# Substitutions in a nanobody designed against an HxlR-family regulator

The target, an HxlR-family DNA-binding transcriptional regulator from Actinomycetes: MTRQALERLAAKWRVLLIYSLLAGPRRPAELRRRVPGITQKMLTETLRGMEADGLVERRVLKQAAPQHVEYELTALGLTLEEPLAAICKWASVNH

The starting nanobody: QVQLQESGGGLVQAGGSLRLSCAASGNTDSLYYMGWYRQAPGKEREFVAAISRRGIIRYADSVKGRFTISRDNAKNTVYLQMNSLKPEDTAVYYCASNSRRYWGQGTQVTVSS

The predicted pose of the binder on its target:
């Protein structure tokens, strides 16, 4: 349990993407701008892994063209705000 | 469920300010982020600002530097301070939460030139 939870959070890009989504859904282009250094390939792979782990959902909004694709945290993904805040607080104290 | 109630809208001259409030009631323990969308006549509803439970903030580019979102978790209330208002900010402003799952009824903001 704890090891699997830590492994889900271990990937460098997952934490940053979770933080970028804590205030609601974002388009892939917005996520790329919010996470400096991430390549398109790494963004796609990381989001796919997060989706497989049940942390994000990909949504296609059915408004008229052009189509609008967003990623948002699931209910499970949103619960990560508190654990991540605790880690960030610990890191800021040991800076 | 969750009910969202907006207040603070009105008529203001360009360059002026308004402060919107959104109070949440009901099962508020299920709320994570709260925010604001707006819809001008003949346009689609667009994102304005949002704030997470612990204060992670996001703004639309069109309002950065002019609008400030804040949140009082004890009152389950979100505020939008709108400064340097422009006629283009005229719209119905809606409070929303949790991936647009919960919506308020809207409050009209009108900015005259």
């Amino acid at each position: 349990m704890t090891r699997q939870a830590l492994e889900r959070l271990a990937a460098k890009w997952r934490v940053l993407l979770i933080y970028s989504l804590l205030a609601g859904p974002r388009r892939p282009a917005e996520l790329r701008r919010r996470v400096p250094g991430i390549t398109q390939k790494m963004l796609t792979e990381t989001l796919r892994g997060m989706e497989a782990d049940g942390l994000v959902e990909r949504r296609v909004l059915k408004q008229a063209a052009p189509q609008h694709v967003e990623y948002e945290l699931t209910a499970l993904g949103l619960t990560l705000e508190e654990p991540l805040a605790a880690i960030c607080k610990w890191a800021s104290v040991n800076h | 469920q969750v009910q969202l109630q907006e207040s603070g809208g009105g008529l203001v001259q360009a360059g002026g300010s308004l402060r919107l409030s959104c109070a949440a009631s009901g099962n508020t323990d299920s709320l994570y982020y709260m925010g604001w969308y707006r819809q001008a006549p003949g346009k689609e509803r667009e994102f304005v600002a949002a704030i997470s439970r612990r204060g992670i903030i996001r703004y639309a580019d069109s309002v950065k530097g002019r609008f400030t979102i804040s949140r009082d978790n004890a009152k389950n209330t979100v505020y939008l301070q709108m400064n340097s208002l422009k006629p283009e900010d005229t719209a119905v402003y809606y409070c929303a939460s949790n991936s647009r799952r919960y919506w308020g009824q809207g409050t009209q903001v009108t900015v005259s030139s």

The site combined a target loop, Ala23 to Arg26, with exposed leucines and glutamates nearby. The nanobody's CDR1 lay against the loop and target Leu78, CDR2 spanned target Leu22, Arg26, Glu81 and Glu82, and CDR3 reached target Glu70 and Glu72.

Every structure and binding outcome here was computed, and none was measured. Numbering is sequential along each chain. Residues belong to the nanobody unless marked as the target's, and each mutant was made from and compared with the template, the best design so far.

## Arg53Ser, Ile56Leu and Ser99Ile

With Arg53Ser, Ile56Leu and Ser99Ile in place, predicted binding was weaker than the template's. In CDR2, Arg53 had grazed target Glu81 and Ile56 had rested on target Tyr19 and Leu22. Isoleucine could not replace the hydrogen bond from CDR3's Ser99 to target Glu72, but without a reliable model the cause stayed uncertain.

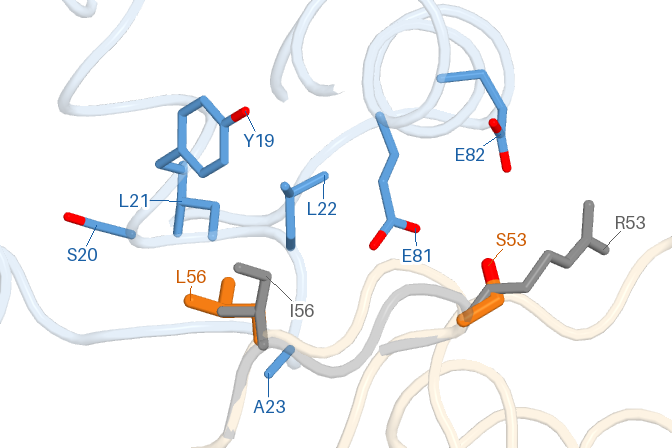
Ile56Leu and Arg53Ser overlaid on the template's pose near target Tyr19, Leu22 and Glu81, with old side chains gray, new ones orange and target residues blue. In every panel, a dashed line is a polar contact in that particular model; the text counts only contacts that most of the models share.

## Tyr33Arg and Ser99Ala

After Tyr33Arg and Ser99Ala, predicted affinity held. Tyr33 in CDR1 had covered target Ala23 to Pro25, whereas arginine kept part of that contact, reached target Leu78 and formed a salt bridge with target Glu72. Ala99 gave up serine's hydrogen bond to that glutamate, so gain and loss may have cancelled.

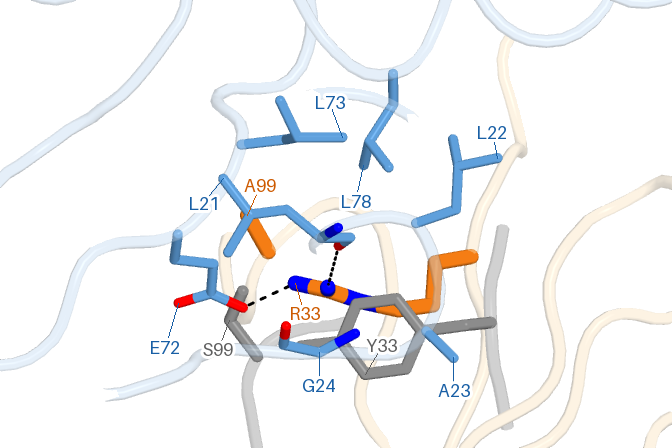
Tyr33Arg and Ser99Ala near target Ala23, Glu72 and Leu78.

## Tyr32His and Arg53Ser

Tyr32His with Arg53Ser was predicted to be detrimental to binding. No dependable complex emerged. Histidine is smaller and more polar than the CDR1 tyrosine that had leaned on target Leu78, and serine again removed a positive charge near target Glu81 and Glu82. Either could have mattered.

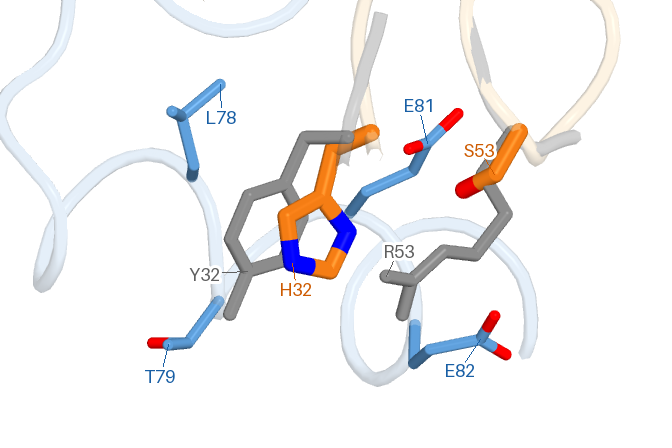
Tyr32His and Arg53Ser overlaid on the template's pose near target Leu78, Glu81 and Glu82.

## Ser52Gly

The computed effect of Ser52Gly was unfavorable, and the mutant could not be placed with confidence. Ser52 in CDR2 had touched target Leu22 and hydrogen-bonded to target Glu81. Because this substitution came alone, it suggested that the small hydroxyl side chain mattered, although glycine may also have loosened the loop.

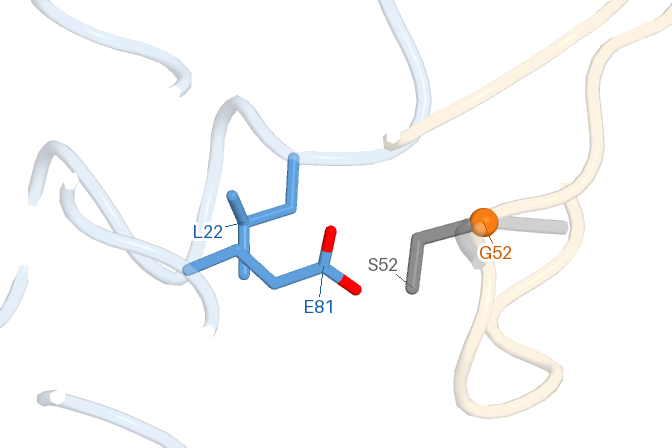
Ser52Gly beside target Leu22 and Glu81.

## Ser52Trp and Arg100Ala

Ser52Trp with Arg100Ala seemed, in the prediction, to disfavor complex formation. Tryptophan put a bulky ring where serine had bonded to target Glu81, and alanine removed the CDR3 salt bridge to target Glu70. Crowding and lost charge pairing were both plausible, with no trustworthy structure to distinguish them.

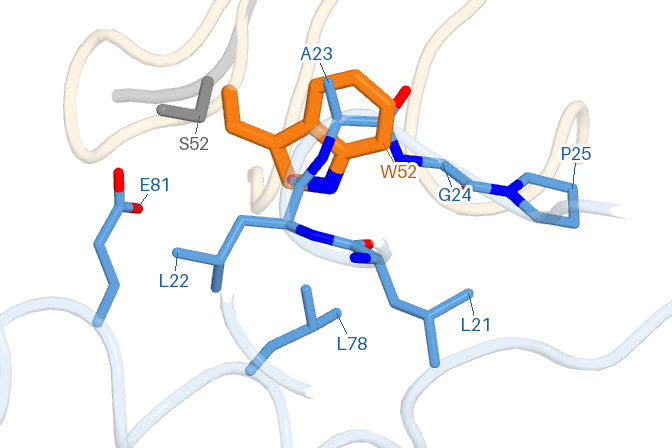
Ser52Trp overlaid on the template's pose near target Leu22, Ala23 and Glu81.

## Ser52Thr, Arg54Leu and Arg58Asp

Ser52Thr, Arg54Leu and Arg58Asp, all in CDR2, were together predicted to be affinity-neutral. Threonine retained the hydrogen bond to target Glu81. Leu54 kept its backbone bond there but surrendered arginine's salt bridge to target Glu82. Arg58 had paired with target Glu30 while sitting near the like-charged target Arg26. Aspartate reversed this arrangement, pairing with target Arg26 and Arg34 but facing the glutamate.

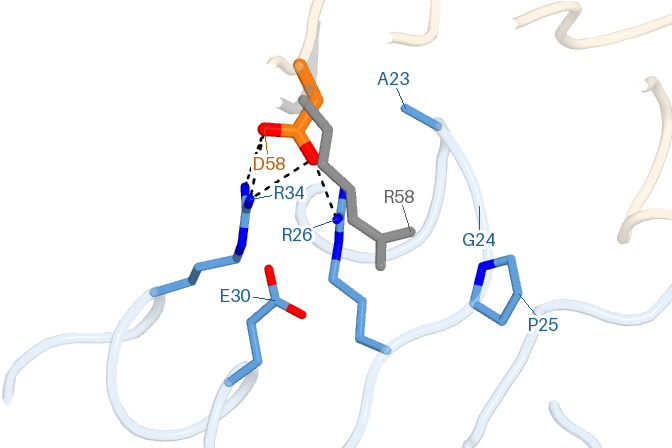
Arg58Asp among target Arg26, Glu30 and Arg34.

## Tyr33Arg, Arg54Leu and Ser99Ala

With Tyr33Arg, Arg54Leu and Ser99Ala, modelled binding was about the same as the template's, still the starting design. Arg33 again paired with target Glu72 in place of serine's hydrogen bond. Adding Leu54 to the earlier double mutant thus changed little, perhaps because Arg53 took over the salt bridge to target Glu82.

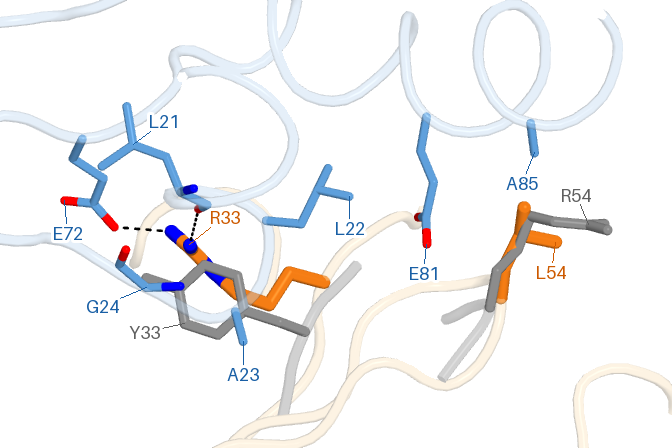
Tyr33Arg and Arg54Leu near target Leu21, Glu72 and Glu81.

## Arg54Leu and Ile56Leu

As a result of Arg54Leu and Ile56Leu, predicted affinity increased, and this mutant became the template. Leu54 lay against target Glu81 and Glu82 without a salt bridge, while Leu56 kept target Leu22 and let go of target Tyr19. Elsewhere, Ser99 gained a hydrogen bond to the backbone of target Leu73. Since both leucines lost contacts, the benefit may have come from a subtle reseating of the nanobody.

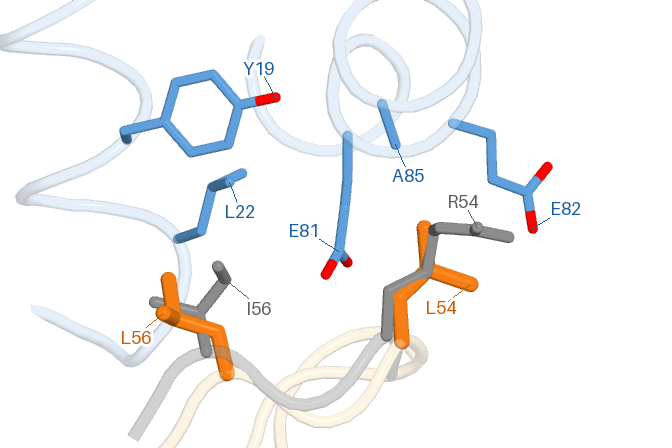
Arg54Leu and Ile56Leu near target Tyr19, Leu22, Glu81 and Glu82.

## Tyr33Arg and Arg58Asp

Tyr33Arg with Arg58Asp was predicted to harm binding, and gave no credible pose. Tyr33 had rested on target Ala23, Gly24 and Leu78, and Arg58 had hydrogen-bonded to the backbone of the same loop. Each substitution had appeared in a neutral mutant, so the contacts did not readily explain this result.

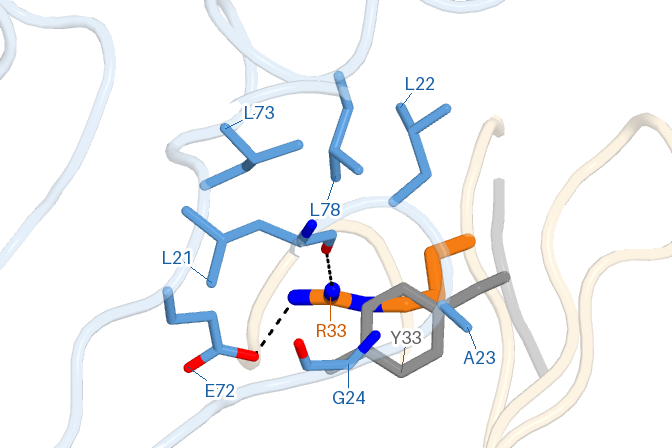
Tyr33Arg near target Ala23, Gly24, Glu72 and Leu78.

## Ser52Lys, Ser99Met and Arg100His

The predicted effect of Ser52Lys, Ser99Met and Arg100His was strongly unfavorable. Long side chains replaced the serines that had bonded to target Glu81 and Leu73. Histidine, usually uncharged, was a poor stand-in for an arginine bridging target Glu70 and Glu72. No convincing complex formed in the model, and the blame could not be divided.

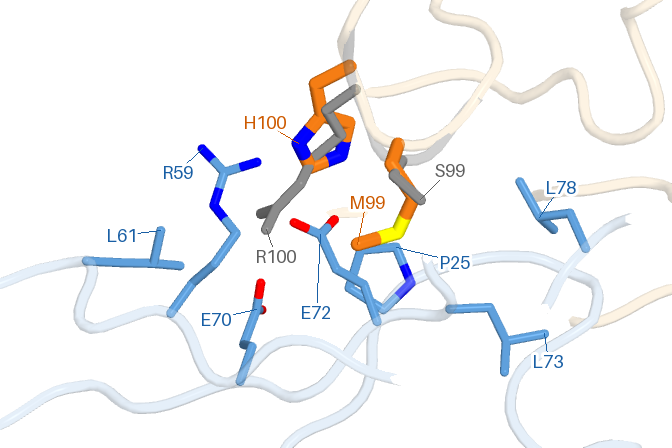
Ser99Met and Arg100His overlaid on the template's pose near target Glu70, Glu72 and Leu73.

## Ser52Thr

Ser52Thr appeared to leave predicted complex formation unaffected, and the template stayed. Threonine preserved the hydrogen bond to target Glu81 and added packing there and on target Leu22 and Ala23, though Leu54 lost its backbone bond. Set beside glycine, this suggested that the hydroxyl was the useful feature and an extra methyl was tolerated.

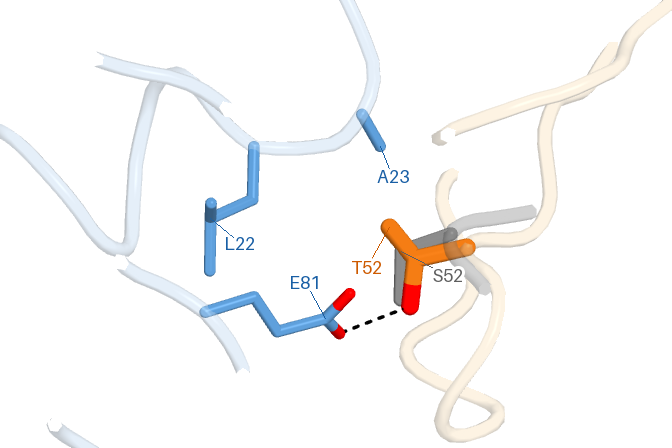
Ser52Thr beside target Leu22, Ala23 and Glu81.

## Tyr33Arg and Arg53Lys

Tyr33Arg with Arg53Lys was computed to be affinity-enhancing, and both were carried forward. Arg33 added a salt bridge to target Glu72 and a hydrogen bond to the backbone of target Leu21. Lys53 kept arginine's pairing with target Glu82 and gained a backbone bond to target Glu81. Framework residues also joined in, Tyr37 at target Glu72 and Phe47 at target Gly24 and Pro25. Neither substitution could be credited alone.

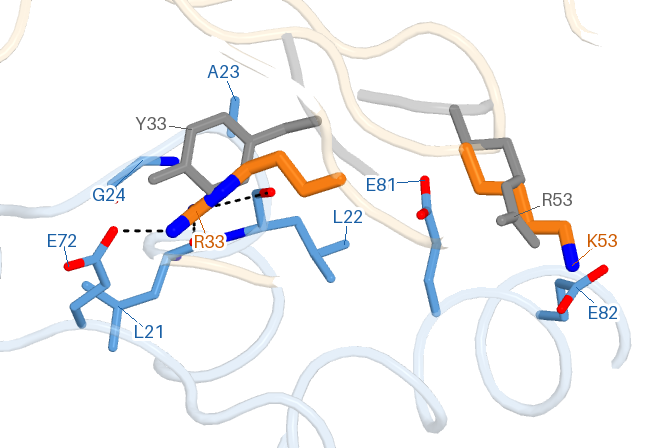
Tyr33Arg and Arg53Lys near target Leu21, Glu72, Glu81 and Glu82.

## Arg101Glu

With Arg101Glu in place, predicted binding was stronger, making this the next template. Both the old and the new CDR3 side chain only brushed target Ala75. The gain belonged to this charge reversal, but the contacts offered no explanation for it.

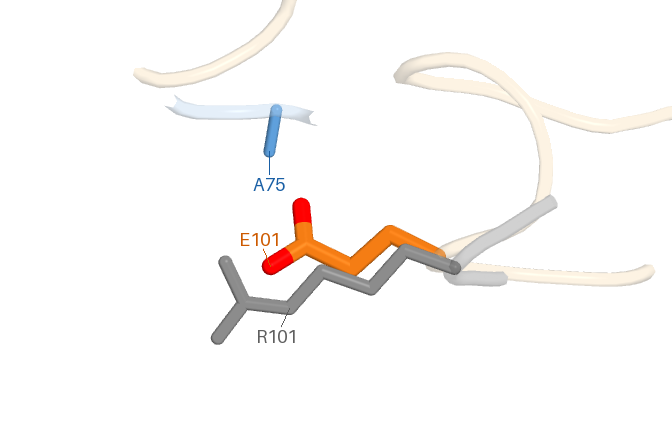
Arg101Glu beside target Ala75.

## Ser52Leu and Arg58Gly

Following Ser52Leu and Arg58Gly, predicted affinity decreased. Leucine touched target Leu22, Ala23 and Glu81 but could not donate serine's hydrogen bond. Glycine abandoned arginine's bond to the backbone of target Pro25 and its salt bridge with target Glu30. Tyr32 also left target Leu78. The new packing apparently did not repay these losses.

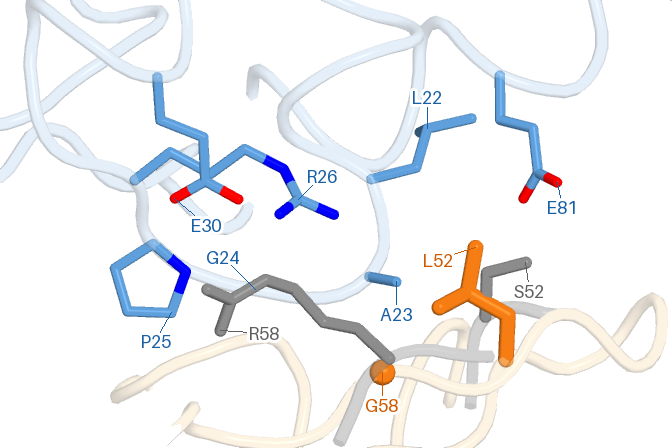
Arg58Gly and Ser52Leu near target Leu22, Pro25, Glu30 and Glu81.

## Leu54Asn, Ser99Gly and Arg100Lys

Leu54Asn, Ser99Gly and Arg100Lys together were predicted to be highly detrimental, leaving no reliable model. Asparagine replaced the leucine lying on target Glu81 and Glu82, and glycine removed the serine bonded to target Leu73. Lysine kept the charge that had paired with target Glu72, but lacks arginine's broad hydrogen-bonding group. Any of these might have contributed.

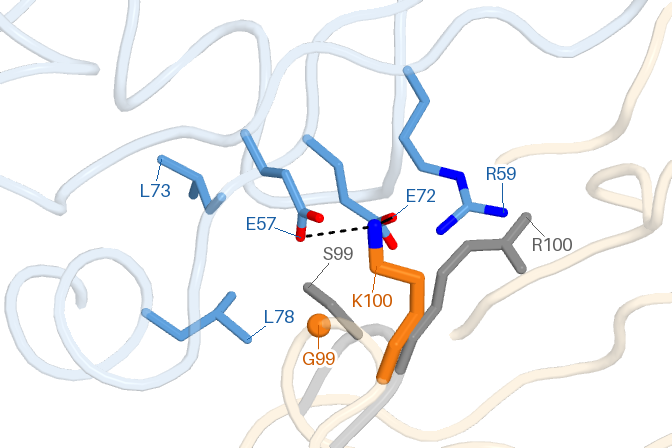
Arg100Lys and Ser99Gly near target Arg59, Glu72 and Leu73.

## Ser52Thr, Arg58Asp and Ser99Ala

The computed effect of Ser52Thr, Arg58Asp and Ser99Ala was favorable, and all were kept. Thr52 held the bond to target Glu81 while packing on target Leu22 and Ala23. Asp58 turned a repulsion from target Arg26 into a salt bridge, giving up target Glu30. Ala99 lost the bond to target Leu73 but still touched target Glu72. Each had appeared earlier without a gain, so the benefit probably depended on the combination or the template.

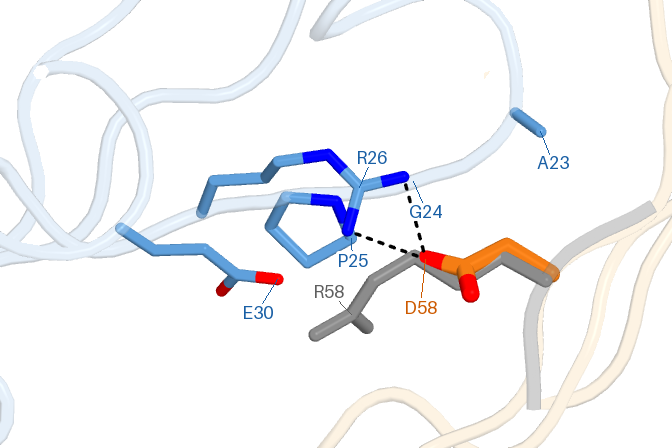
Arg58Asp near target Ala23, Arg26 and Glu30.

## The design as a whole

That last mutant was the best overall, with a confidently modelled interface and predicted binding far better than at the start. Its sequence: QVQLQESGGGLVQAGGSLRLSCAASGNTDSLYRMGWYRQAPGKEREFVAAITKLGLIDYADSVKGRFTISRDNAKNTVYLQMNSLKPEDTAVYYCASNAREYWGQGTQVTVSS

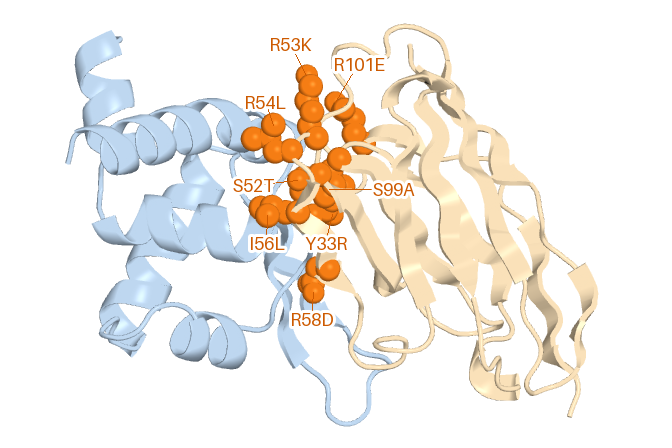
The final complex, with the target pale blue, the nanobody pale orange and the side chains that differ from the start as orange spheres.

## What this target wants from a binder

The predictions favored serine or threonine at position 52, hydrogen-bonded to target Glu81. They also favored positive side chains facing the target's glutamates: Lys53 at Glu82, and Arg33 and Arg100 at Glu72. Packing came from Leu54 against target Glu81 and Glu82, Leu56 on target Leu22, Tyr32 on target Leu78 and Phe47 on the target loop. Glutamate was preferred to arginine at 101, and serine or alanine suited 99. Asp58 complemented target Arg26, though its value, like that of Arg33, depended on context.

The clearest thing to avoid was losing the hydroxyl at 52. The predictions also went against every mutant that put serine at 53, replaced Arg100, or placed glycine or a large side chain at 99, although those substitutions were only tested alongside others.